The target is the chaperone NapD from Psychromonas, or possibly one domain of it: MKEEELHVSSLIVHVKSEQILDLTNSIKTMPRAELVTVTEHGKAIVIIEAANQRQIMECIDQINDIDGVVHTSLVYHEFEKSTQNNSEEIQ

The starting binder is a nanobody of 125 residues: QVQLVETGGGLVQTGGSLRLSCKASGRAFTVISWGWFRQAPGKERDFVAKIIVAFSRLTYADSVKGRFTISRDNASNMVYLLMNNLKPEDTAVYYCAALVVLFEDGDIEGIDDYWGQGTQVTVSS

Predicted structure:
Amino acid sequence: MKEEELHVSSLIVHVKSEQILDLTNSIKTMPRAELVTVTEHGKAIVIIEAANQRQIMECIDQINDIDGVVHTSLVYHEFEKSTQNNSEEIQ
Amino acid sequence: QVQLVETGGGLVQTGGSLRLSCKASGRAFTVISWGWFRQAPGKERDFVAKIIVAFSRLTYADSVKGRFTISRDNASNMVYLLMNNLKPEDTAVYYCAALVVLFEDGDIEGIDDYWGQGTQVTVSS
């Protein structure tokens, strides 16, 4: 029977230092995203969980549109290439 | 960087239980996801269970659902796998994995995954 598949993505978000609070507040309004950590240098880790890749990409687009966000970088996740231990290949 | 070490494997009779433990240690990291995987002789490594810390989301392979329980202790950087009602087909090397945020000089360096060396679980008839 069904097995909803939850897709999970890790995102490095680059935001202007003066808008870190705005980023934090904006992420709180997004039910599919959680802010894991953010540094005073304007780097943040956001985890996105959604039913499919389209919803993941929609969430990434919403994050990119937050005022002060410079860009985002999607990071390989879910241990999908774990047998090769090739996390560095994402670069 | 980050080292993962599994413990708790061993030999057990069908119907028995084991609890695996895994500790992540190192400098300047935060775990964002934990996973357990297993590899039986002659087979590919299979997913067993994972937990996504931010959402407290637990996911299990169908073959272990209802029998295995993943849990974590954030303060100790530990993840556990409680395995109940073990069957011969559960025999495998079990691997702990973690997806982590790495920090350097107070800033995010990157996200990377780390794996333990594995612990043998053998379930006899």
């Amino acid at each position: 029977m069904k097995e909803e598949e939850l897709h999970v993505s890790s995102l490095i978000v680059h935001v202007k230092s003066e808008q870190i609070l705005d980023l934090t507040n904006s992420i709180k309004t997004m039910p599919r995203a959680e802010l894991v950590t953010v540094t005073e240098h304007g780097k943040a880790i956001v985890i996105i969980e959604a039913a499919n890749q389209r919803q993941i990409m929609e969430c990434i687009d919403q994050i990119n549109d937050i005022d002060g966000v410079v860009h985002t970088s999607l990071v390989y996740h879910e241990f999908e290439k774990s047998t090769q231990n090739n996390s560095e290949e994402i670069q | 960087q980050v080292q993962l070490v599994e413990t708790g494997g061993g030999l057990v009779q069908t119907g028995g239980s084991l609890r695996l433990s895994c500790k992540a240690s190192g400098r300047a990291f935060t775990v964002i996801s934990w996973g357990w995987f297993r590899q039986a002789p002659g087979k590919e490594r299979d997913f067993v269970a994972k937990i996504i810390v931010a959402f407290s989301r637990l996911t299990y392979a169908d073959s272990v659902k209802g029998r295995f329980t993943i849990s974590r202790d954030n303060a100790s950087n530990m993840v556990y796998l409680l395995m109940n009602n073990l069957k011969p087909e559960d025999t495998a090397v079990y691997y702990c994995a973690a997806l982590v945020v790495l920090f350097e000089d107070g800033d995010i360096e990157g996200i990377d995954d780390y794996w333990g060396q594995g612990t043998q679980v053998t379930v006899s008839s």

The site lies mainly on the target's strands, where hydrophobic V8, V36, I45, I47 and F79 are accompanied by acidic E34 and E49. The nanobody initially meets it with all three complementarity-determining regions (CDRs) and some framework residues. Numbering is sequential along each chain and follows no antibody scheme.

All structures and binding effects described here are computed rather than measured. Each mutant is made from the running best, initially the starting design, and compared with it.

## Mutant 1: S56G

S56G removes the side chain of a CDR2 serine that has no stable contact with the target. The predicted verdict is that the replacement is inconsequential, and it is not retained. Glycine makes no stable contact either, suggesting that this side chain contributes little.

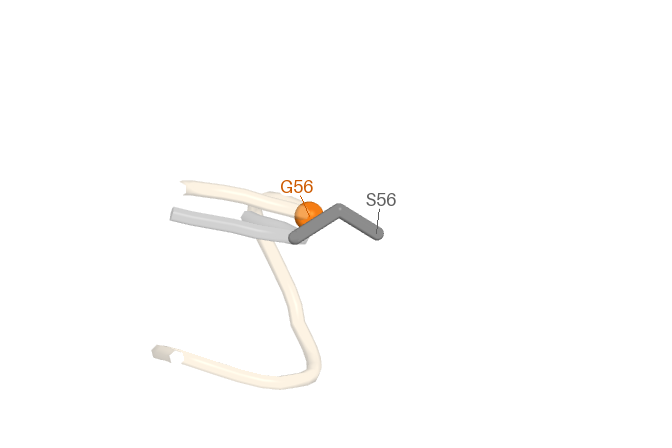
S56G, with no target residue near enough to draw; close-ups show old side chains in gray, new ones in orange and target residues in blue. Only one of the repeated predictions is pictured each time, with dashes for its possible hydrogen bonds; the description keeps to bonds found in a majority of the models.

## Mutant 2: W34I+D107Q

Binder W34 in CDR1 grazes target F79, while D107 in CDR3 hydrogen-bonds to target T39 and rests against H41. As a result of W34I+D107Q, much predicted affinity is lost, and the pair is discarded. The mutant cannot be placed reliably on the target, so its contacts are unknown. Removing a bulky tryptophan might disturb the nanobody's fold, or glutamine might break the hydrogen bond.

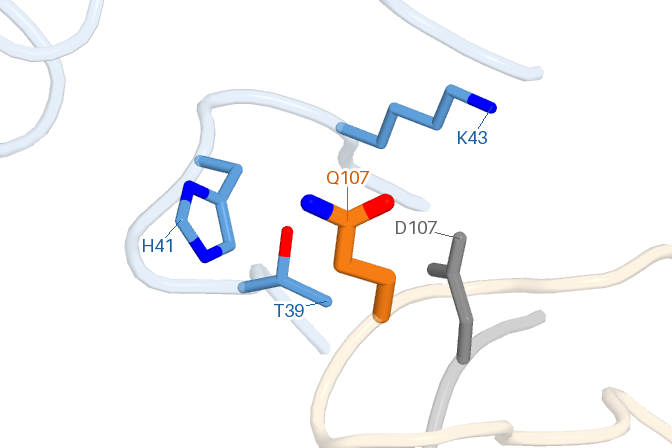
D107Q beside target T39, H41 and K43.

## Mutant 3: W34F+F103Y

This pair alters binder W34, at the margin of target F79, and CDR3 residue F103, which lies against target T37. Relative to the running best, W34F+F103Y keeps computed affinity near baseline and is not retained. The tyrosine hydrogen-bonds to target T37 and also touches T39. The pose shifts, forming a salt bridge from binder K50 to target E80 but shedding contacts with target V36 and F79, so gains and losses plausibly cancel.

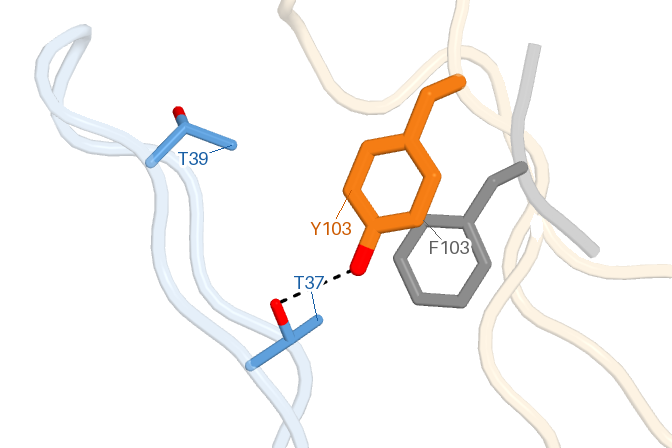
F103Y beside target T37 and T39.

## Mutant 4: I52Y+I108D

Binder I52 in CDR2 touches target V8. In CDR3, I108 nestles among target T37, T39, K43, A44 and I45, with a backbone hydrogen bond to K43. I52Y+I108D is predicted to be strongly unfavorable for binding and is dropped. The binder adopts a different pose, with the tyrosine hydrogen-bonded to target E78 and the aspartate disengaged. The cost of burying a charge in the isoleucine's place is a likely cause, although neither replacement is tested alone.

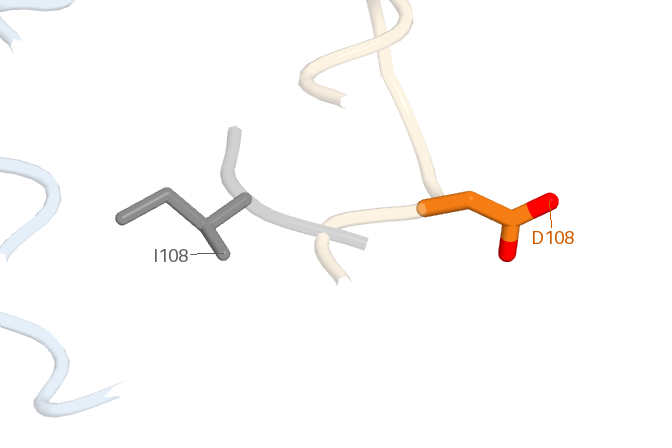
I108D, with the old binder superimposed on the new pose and no target residue near enough to draw.

## Mutant 5: A97S

Binder A97, at the base of CDR3, contacts target F79. The A97S mutant is expected to bind less avidly than the running best, which stands. Serine makes no lasting contact, and in a shifted pose binder F37 and L99 also leave target F79. A hydroxyl may suit this nonpolar spot poorly, but mutant 3 loses contacts with that ring without penalty, so the explanation is incomplete.

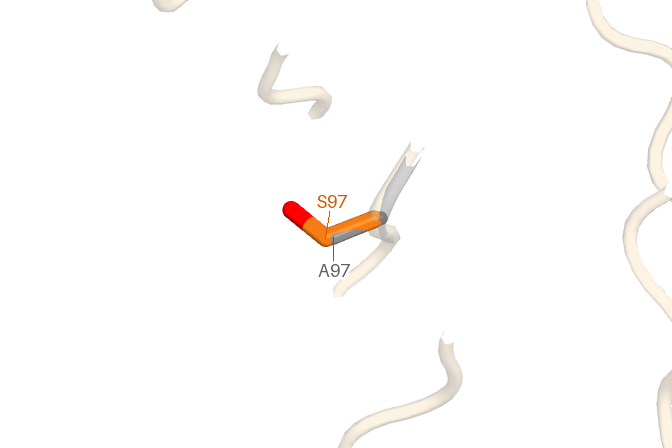
A97S, with the old binder overlaid on the new pose and no target residue within drawing range.

## Mutant 6: T30I+S33R

Both replacements fall in CDR1, where T30 has no regular partner and S33 touches target F79. With T30I+S33R applied, predicted binding is enhanced, and this mutant becomes the running best. The isoleucine reaches target T37, and the arginine forms a salt bridge with target E78. As the pose shifts, binder F37, A97 and L99 leave target F79, while binder F47 and K50 meet target E80, the lysine through a salt bridge. Charge pairing probably helps, though the added hydrophobic contact may contribute too.

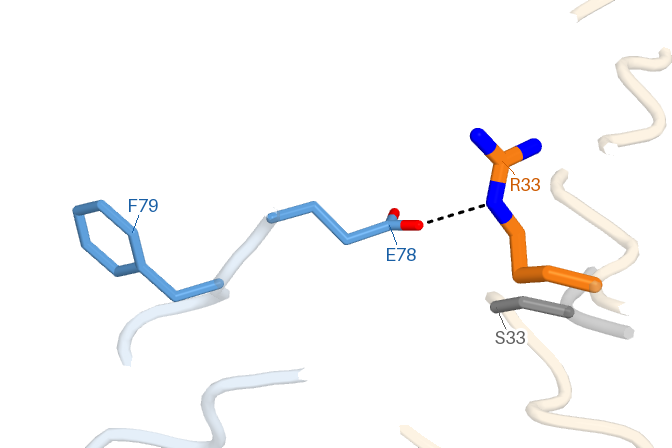
S33R beside target E78 and F79.

## Mutant 7: I32L

Binder I32 in CDR1 now only brushes target S10, V36 and I47. The computed verdict on I32L is beneficial, and it is carried forward. Leucine settles against target V36, I45 and I47. Because the two side chains are isomers, the gain probably reflects shape: branching farther from the backbone seems to fit this hydrophobic patch better.

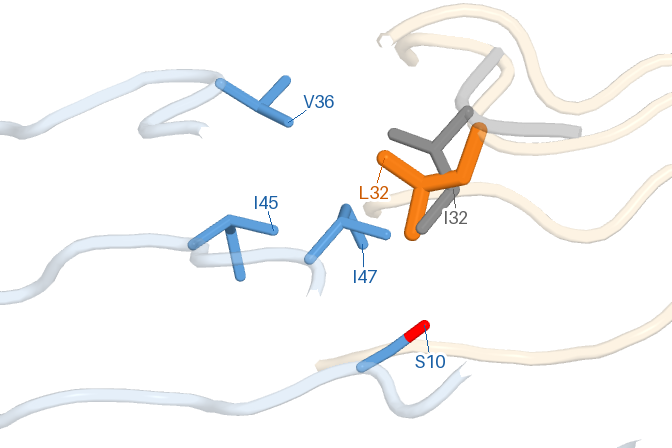
I32L among target S10, V36, I45 and I47.

## Mutant 8: R33L

Binder R33 in CDR1 hydrogen-bonds to target Y76 and pairs with the charge of E78. As a result of R33L, modelled affinity is lost, so arginine stays. Leucine contacts target V8 and F79, and the shifted binder regains other contacts with F79 while its K50 loses a salt bridge to target E78. This single replacement suggests that polar pairing is worth more here than extra hydrophobic contact.

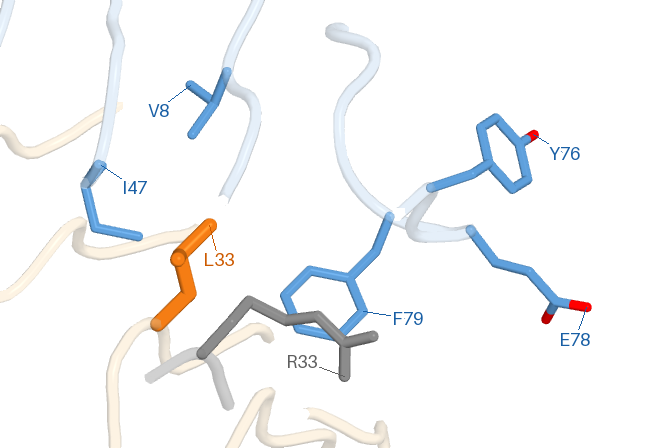
R33L with target V8, I47, Y76, E78 and F79.

## Mutant 9: R33G+A54P

Binder R33, the partner of target Y76 and E78, is replaced together with CDR2 residue A54, which touches target E34 and I47. Against the running best, R33G+A54P sharply lowers predicted affinity and is rejected. In a shifted pose, proline keeps alanine's partners and adds target V36, whereas glycine merely skims target F79. Losing the arginine probably hurts, and altered backbone flexibility in either loop could add to the cost.

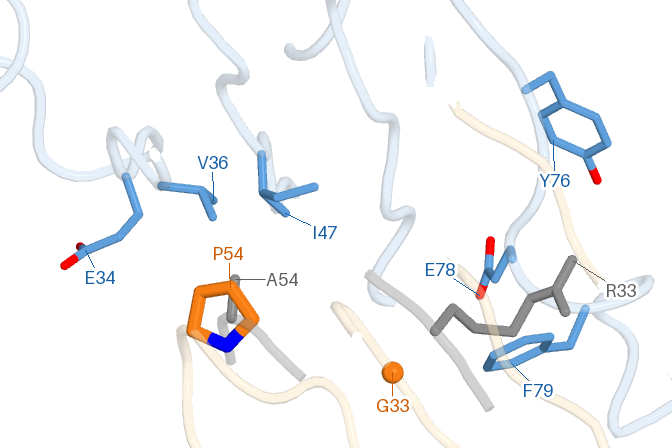
A54P and R33G with target E34, V36, I47, Y76, E78 and F79.

## Mutant 10: D107N

D107N neutralizes the CDR3 aspartate that hydrogen-bonds to target T39 and leans on H41. It is computed to be unfavorable for binding and is not kept. Asparagine preserves the histidine contact but loses the hydrogen bond. With size nearly unchanged, the carboxylate appears to be the better acceptor, a reading compatible with the glutamine result in mutant 2.

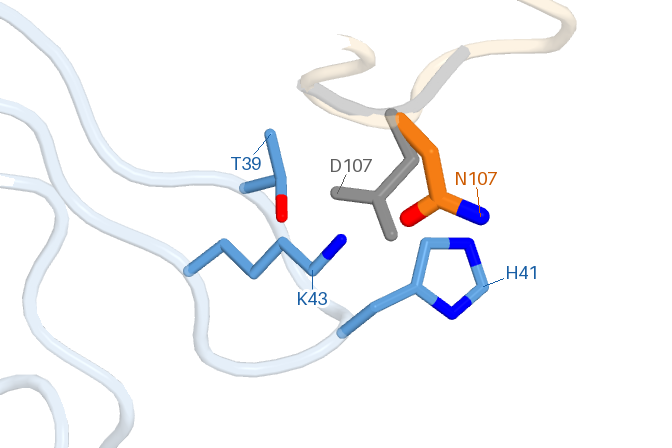
D107N beside target T39, H41 and K43.

## Mutant 11: L99D+G106M

In CDR3, L99 rests on target Y76, and G106 lightly touches target T39 and H41. The L99D+G106M mutant is expected to bind far less avidly than the running best and is set aside. Aspartate hydrogen-bonds to target H77 and touches F79, while methionine remains peripheral. The pose shifts, breaking the bond from binder R33 to target Y76 and loosening contacts with target E80. A new negative charge near this acidic stretch may be responsible, though losing glycine could also strain the loop.

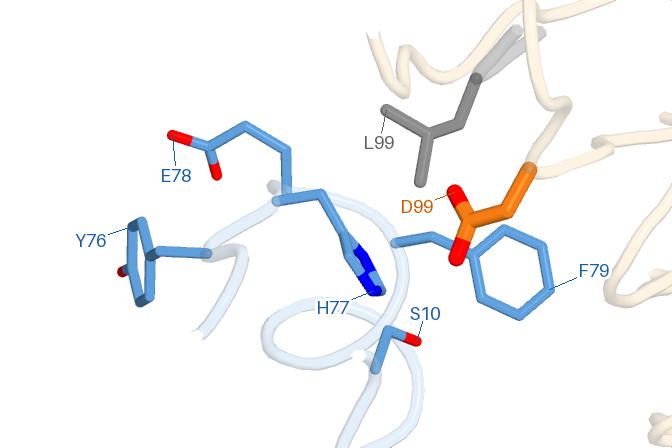
L99D with target S10, Y76, H77, E78 and F79.

## Mutant 12: D113Q

Binder D113 in CDR3 lies against target Y76 and hydrogen-bonds to it. With D113Q applied, predicted binding is roughly maintained, and the running best is unchanged. Glutamine retains only a glancing contact with the tyrosine. The lost bond thus appears dispensable, perhaps because water serves as an equally good partner.

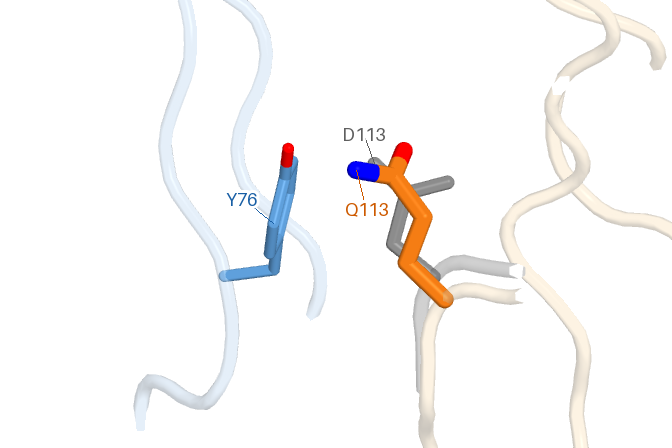
D113Q beside target Y76.

## Mutant 13: I52K+L99F

Binder I52 in CDR2 and L99 in CDR3 contact target V8 and Y76, respectively. The prediction judges I52K+L99F highly detrimental, and it is discarded. Phenylalanine stays on target Y76, while lysine exchanges target V8 for salt bridges with E78 and E80. Elsewhere, binder L32 loses target I47. The new charge pairs apparently cannot repay disrupted hydrophobic packing, to which either replacement may contribute.

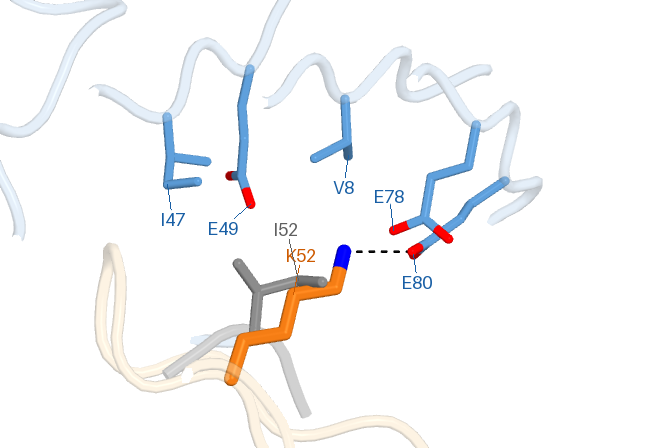
I52K with target V8, I47, E49, E78 and E80.

## Mutant 14: F55H

Binder F55 in CDR2 spreads across target R32, A33, E34, I47, I48 and E49. As a result of F55H, a large share of computed affinity is lost, so phenylalanine remains. Histidine keeps only target E34, to which it hydrogen-bonds. The smaller, more polar ring seems unable to replace the broad packing of phenylalanine.

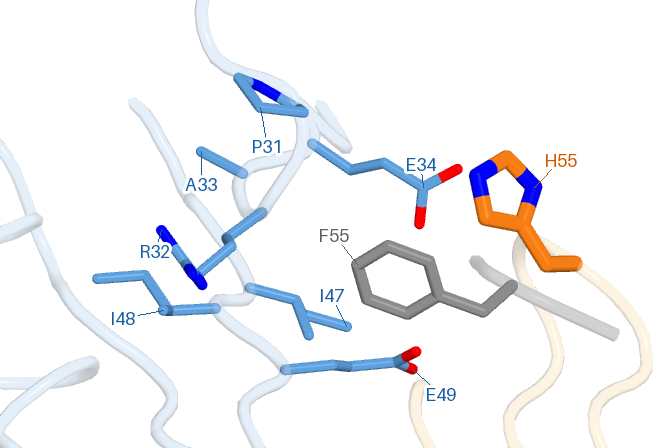
F55H among target P31, R32, A33, E34, I47, I48 and E49.

## Mutant 15: V101I

V101I enlarges a CDR3 valine that sits against target I45. With the running best as the baseline, it lowers predicted affinity and is dropped. Isoleucine keeps the same partner, but binder I30 loses target T37. The local contact does not explain the decline, although the extra bulk may displace CDR1.

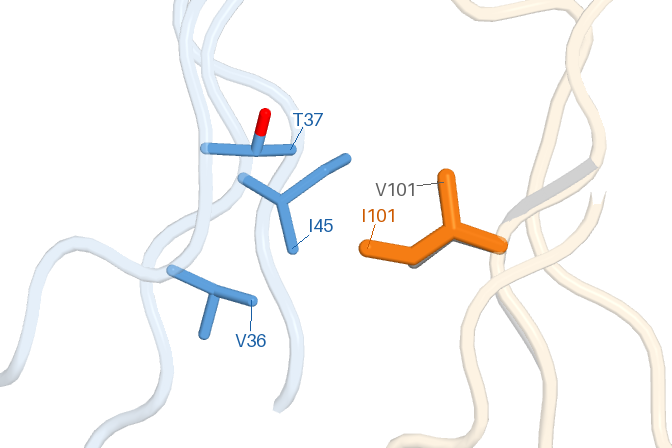
V101I beside target V36, T37 and I45.

## Mutant 16: V101L+G110V

Within CDR3, V101 contacts target I45 and G110 just reaches target I12. V101L+G110V is modelled as very unfavorable for binding and is not retained. Leucine still meets target I45, but the new valine finds no stable partner, and a shift in pose pulls binder L32 off target I45 and I47. Crowding at binder position 101 would agree with the preceding mutant, though the loop may also need its glycine.

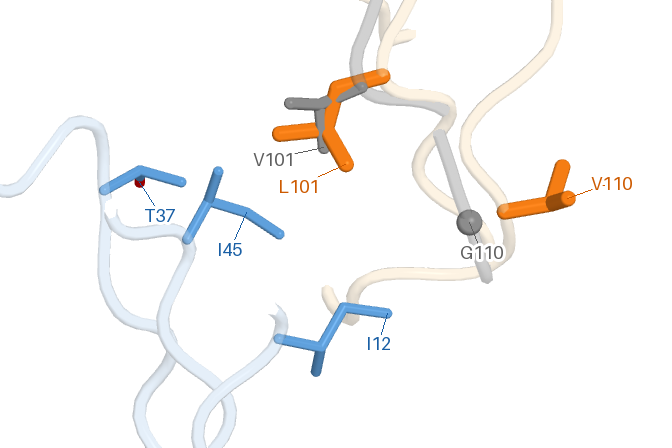
V101L and G110V with target I12, T37 and I45.

## Mutant 17: S56G+R57T

In CDR2, S56 has no persistent contact, while R57 touches target L6 and forms a salt bridge with E49. The S56G+R57T mutant is expected to bind more avidly than the running best and takes its place. Threonine keeps both partners, now hydrogen-bonding to target E49, and glycine stays free. Binder R33 also gains packing against target E78. Since S56G alone is neutral in the starting design, the compact threonine is the likelier cause, although the two may cooperate.

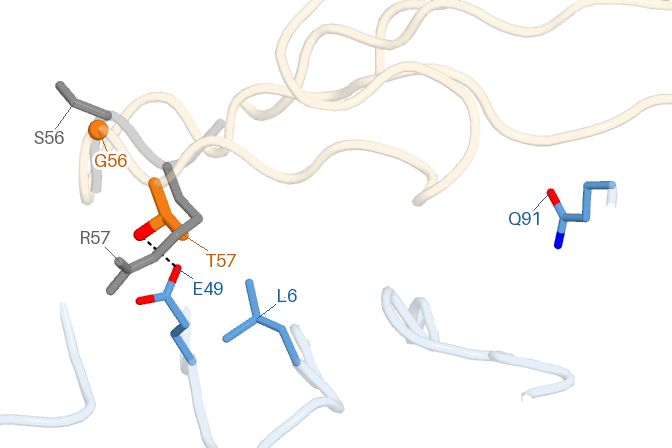
R57T and S56G with target L6, E49 and Q91.

## Mutant 18: L32F

Binder L32 in CDR1 occupies the patch formed by target V36, I45 and I47. With L32F applied, predicted binding is greatly reduced, and leucine is kept. The ring touches target S10, V36 and I47 but misses I45, while binder I30 and I111 lose target T37 and S10, respectively. Phenylalanine is probably too bulky to fit without displacing its neighbors.

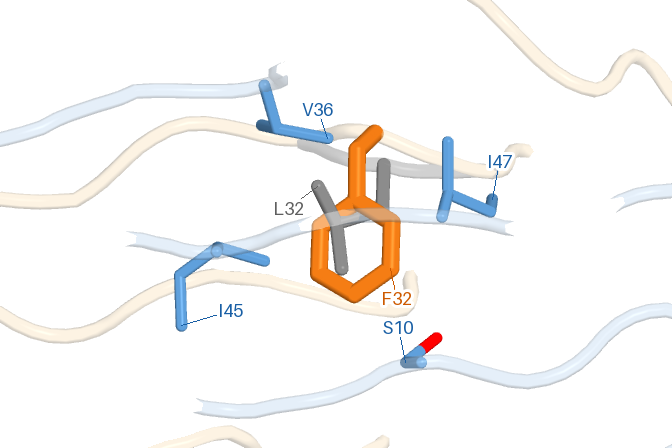
L32F among target S10, V36, I45 and I47.

## Mutant 19: I52P+T57H

In CDR2, I52 contacts target V8, and T57 touches target L6 while hydrogen-bonding to E49. The computed verdict on I52P+T57H is detrimental, and the pair is rejected. Histidine still hydrogen-bonds to target E49 but gives up L6, and proline makes no lasting contact. Either lost hydrophobic contact could account for the decline, as could proline's constraint on the backbone.

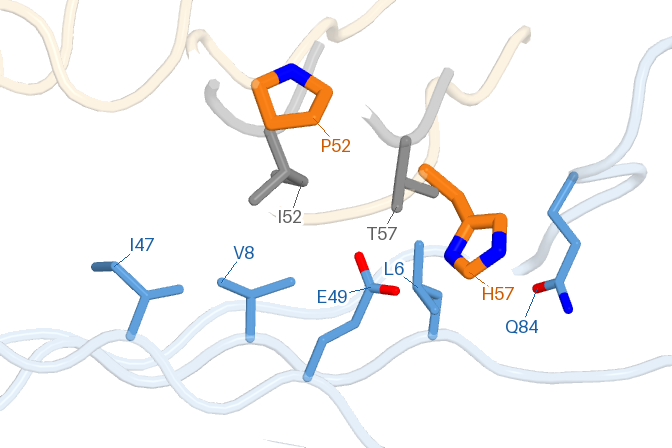
T57H and I52P with target L6, V8, I47, E49 and Q84.

## The final design and the target's preferences

The best design overall carries T30I+I32L+S33R+S56G+R57T: QVQLVETGGGLVQTGGSLRLSCKASGRAFIVLRWGWFRQAPGKERDFVAKIIVAFGTLTYADSVKGRFTISRDNASNMVYLLMNNLKPEDTAVYYCAALVVLFEDGDIEGIDDYWGQGTQVTVSS

It is predicted to bind far better than the starting design, and its interface is modelled with confidence.

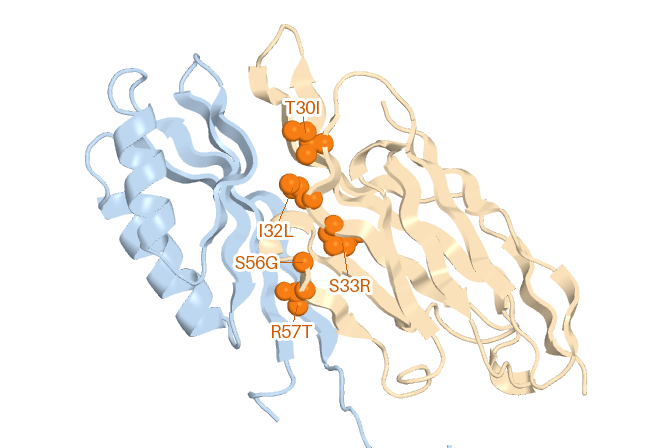
The whole final complex, with the target in pale blue, the binder in pale orange and side chains that differ from the start as orange spheres.

The predictions favor closely fitted hydrophobic side chains over the target's strands: leucine at binder position 32 against target V36, I45 and I47, phenylalanine at binder 55, and valine at binder 101. Isoleucines at binder 30, 52 and 108 also appear suitable, though that evidence comes only from paired replacements.

Around this core, they favor binder R33 and K50 facing target E78 and E80, although the lysine itself is never varied. Aspartate suits binder 107 opposite target T39, and threonine at binder 57, alongside G56, suits target L6 and E49. Binder position 113 tolerates glutamine.

The predictions disfavor extra bulk at binder 32 or 101, polar replacements at 55, 97 and probably 108, and loss of charge at 33 or 107. They also caution against gaining a hydrogen bond or salt bridge at the expense of packing on the hydrophobic core.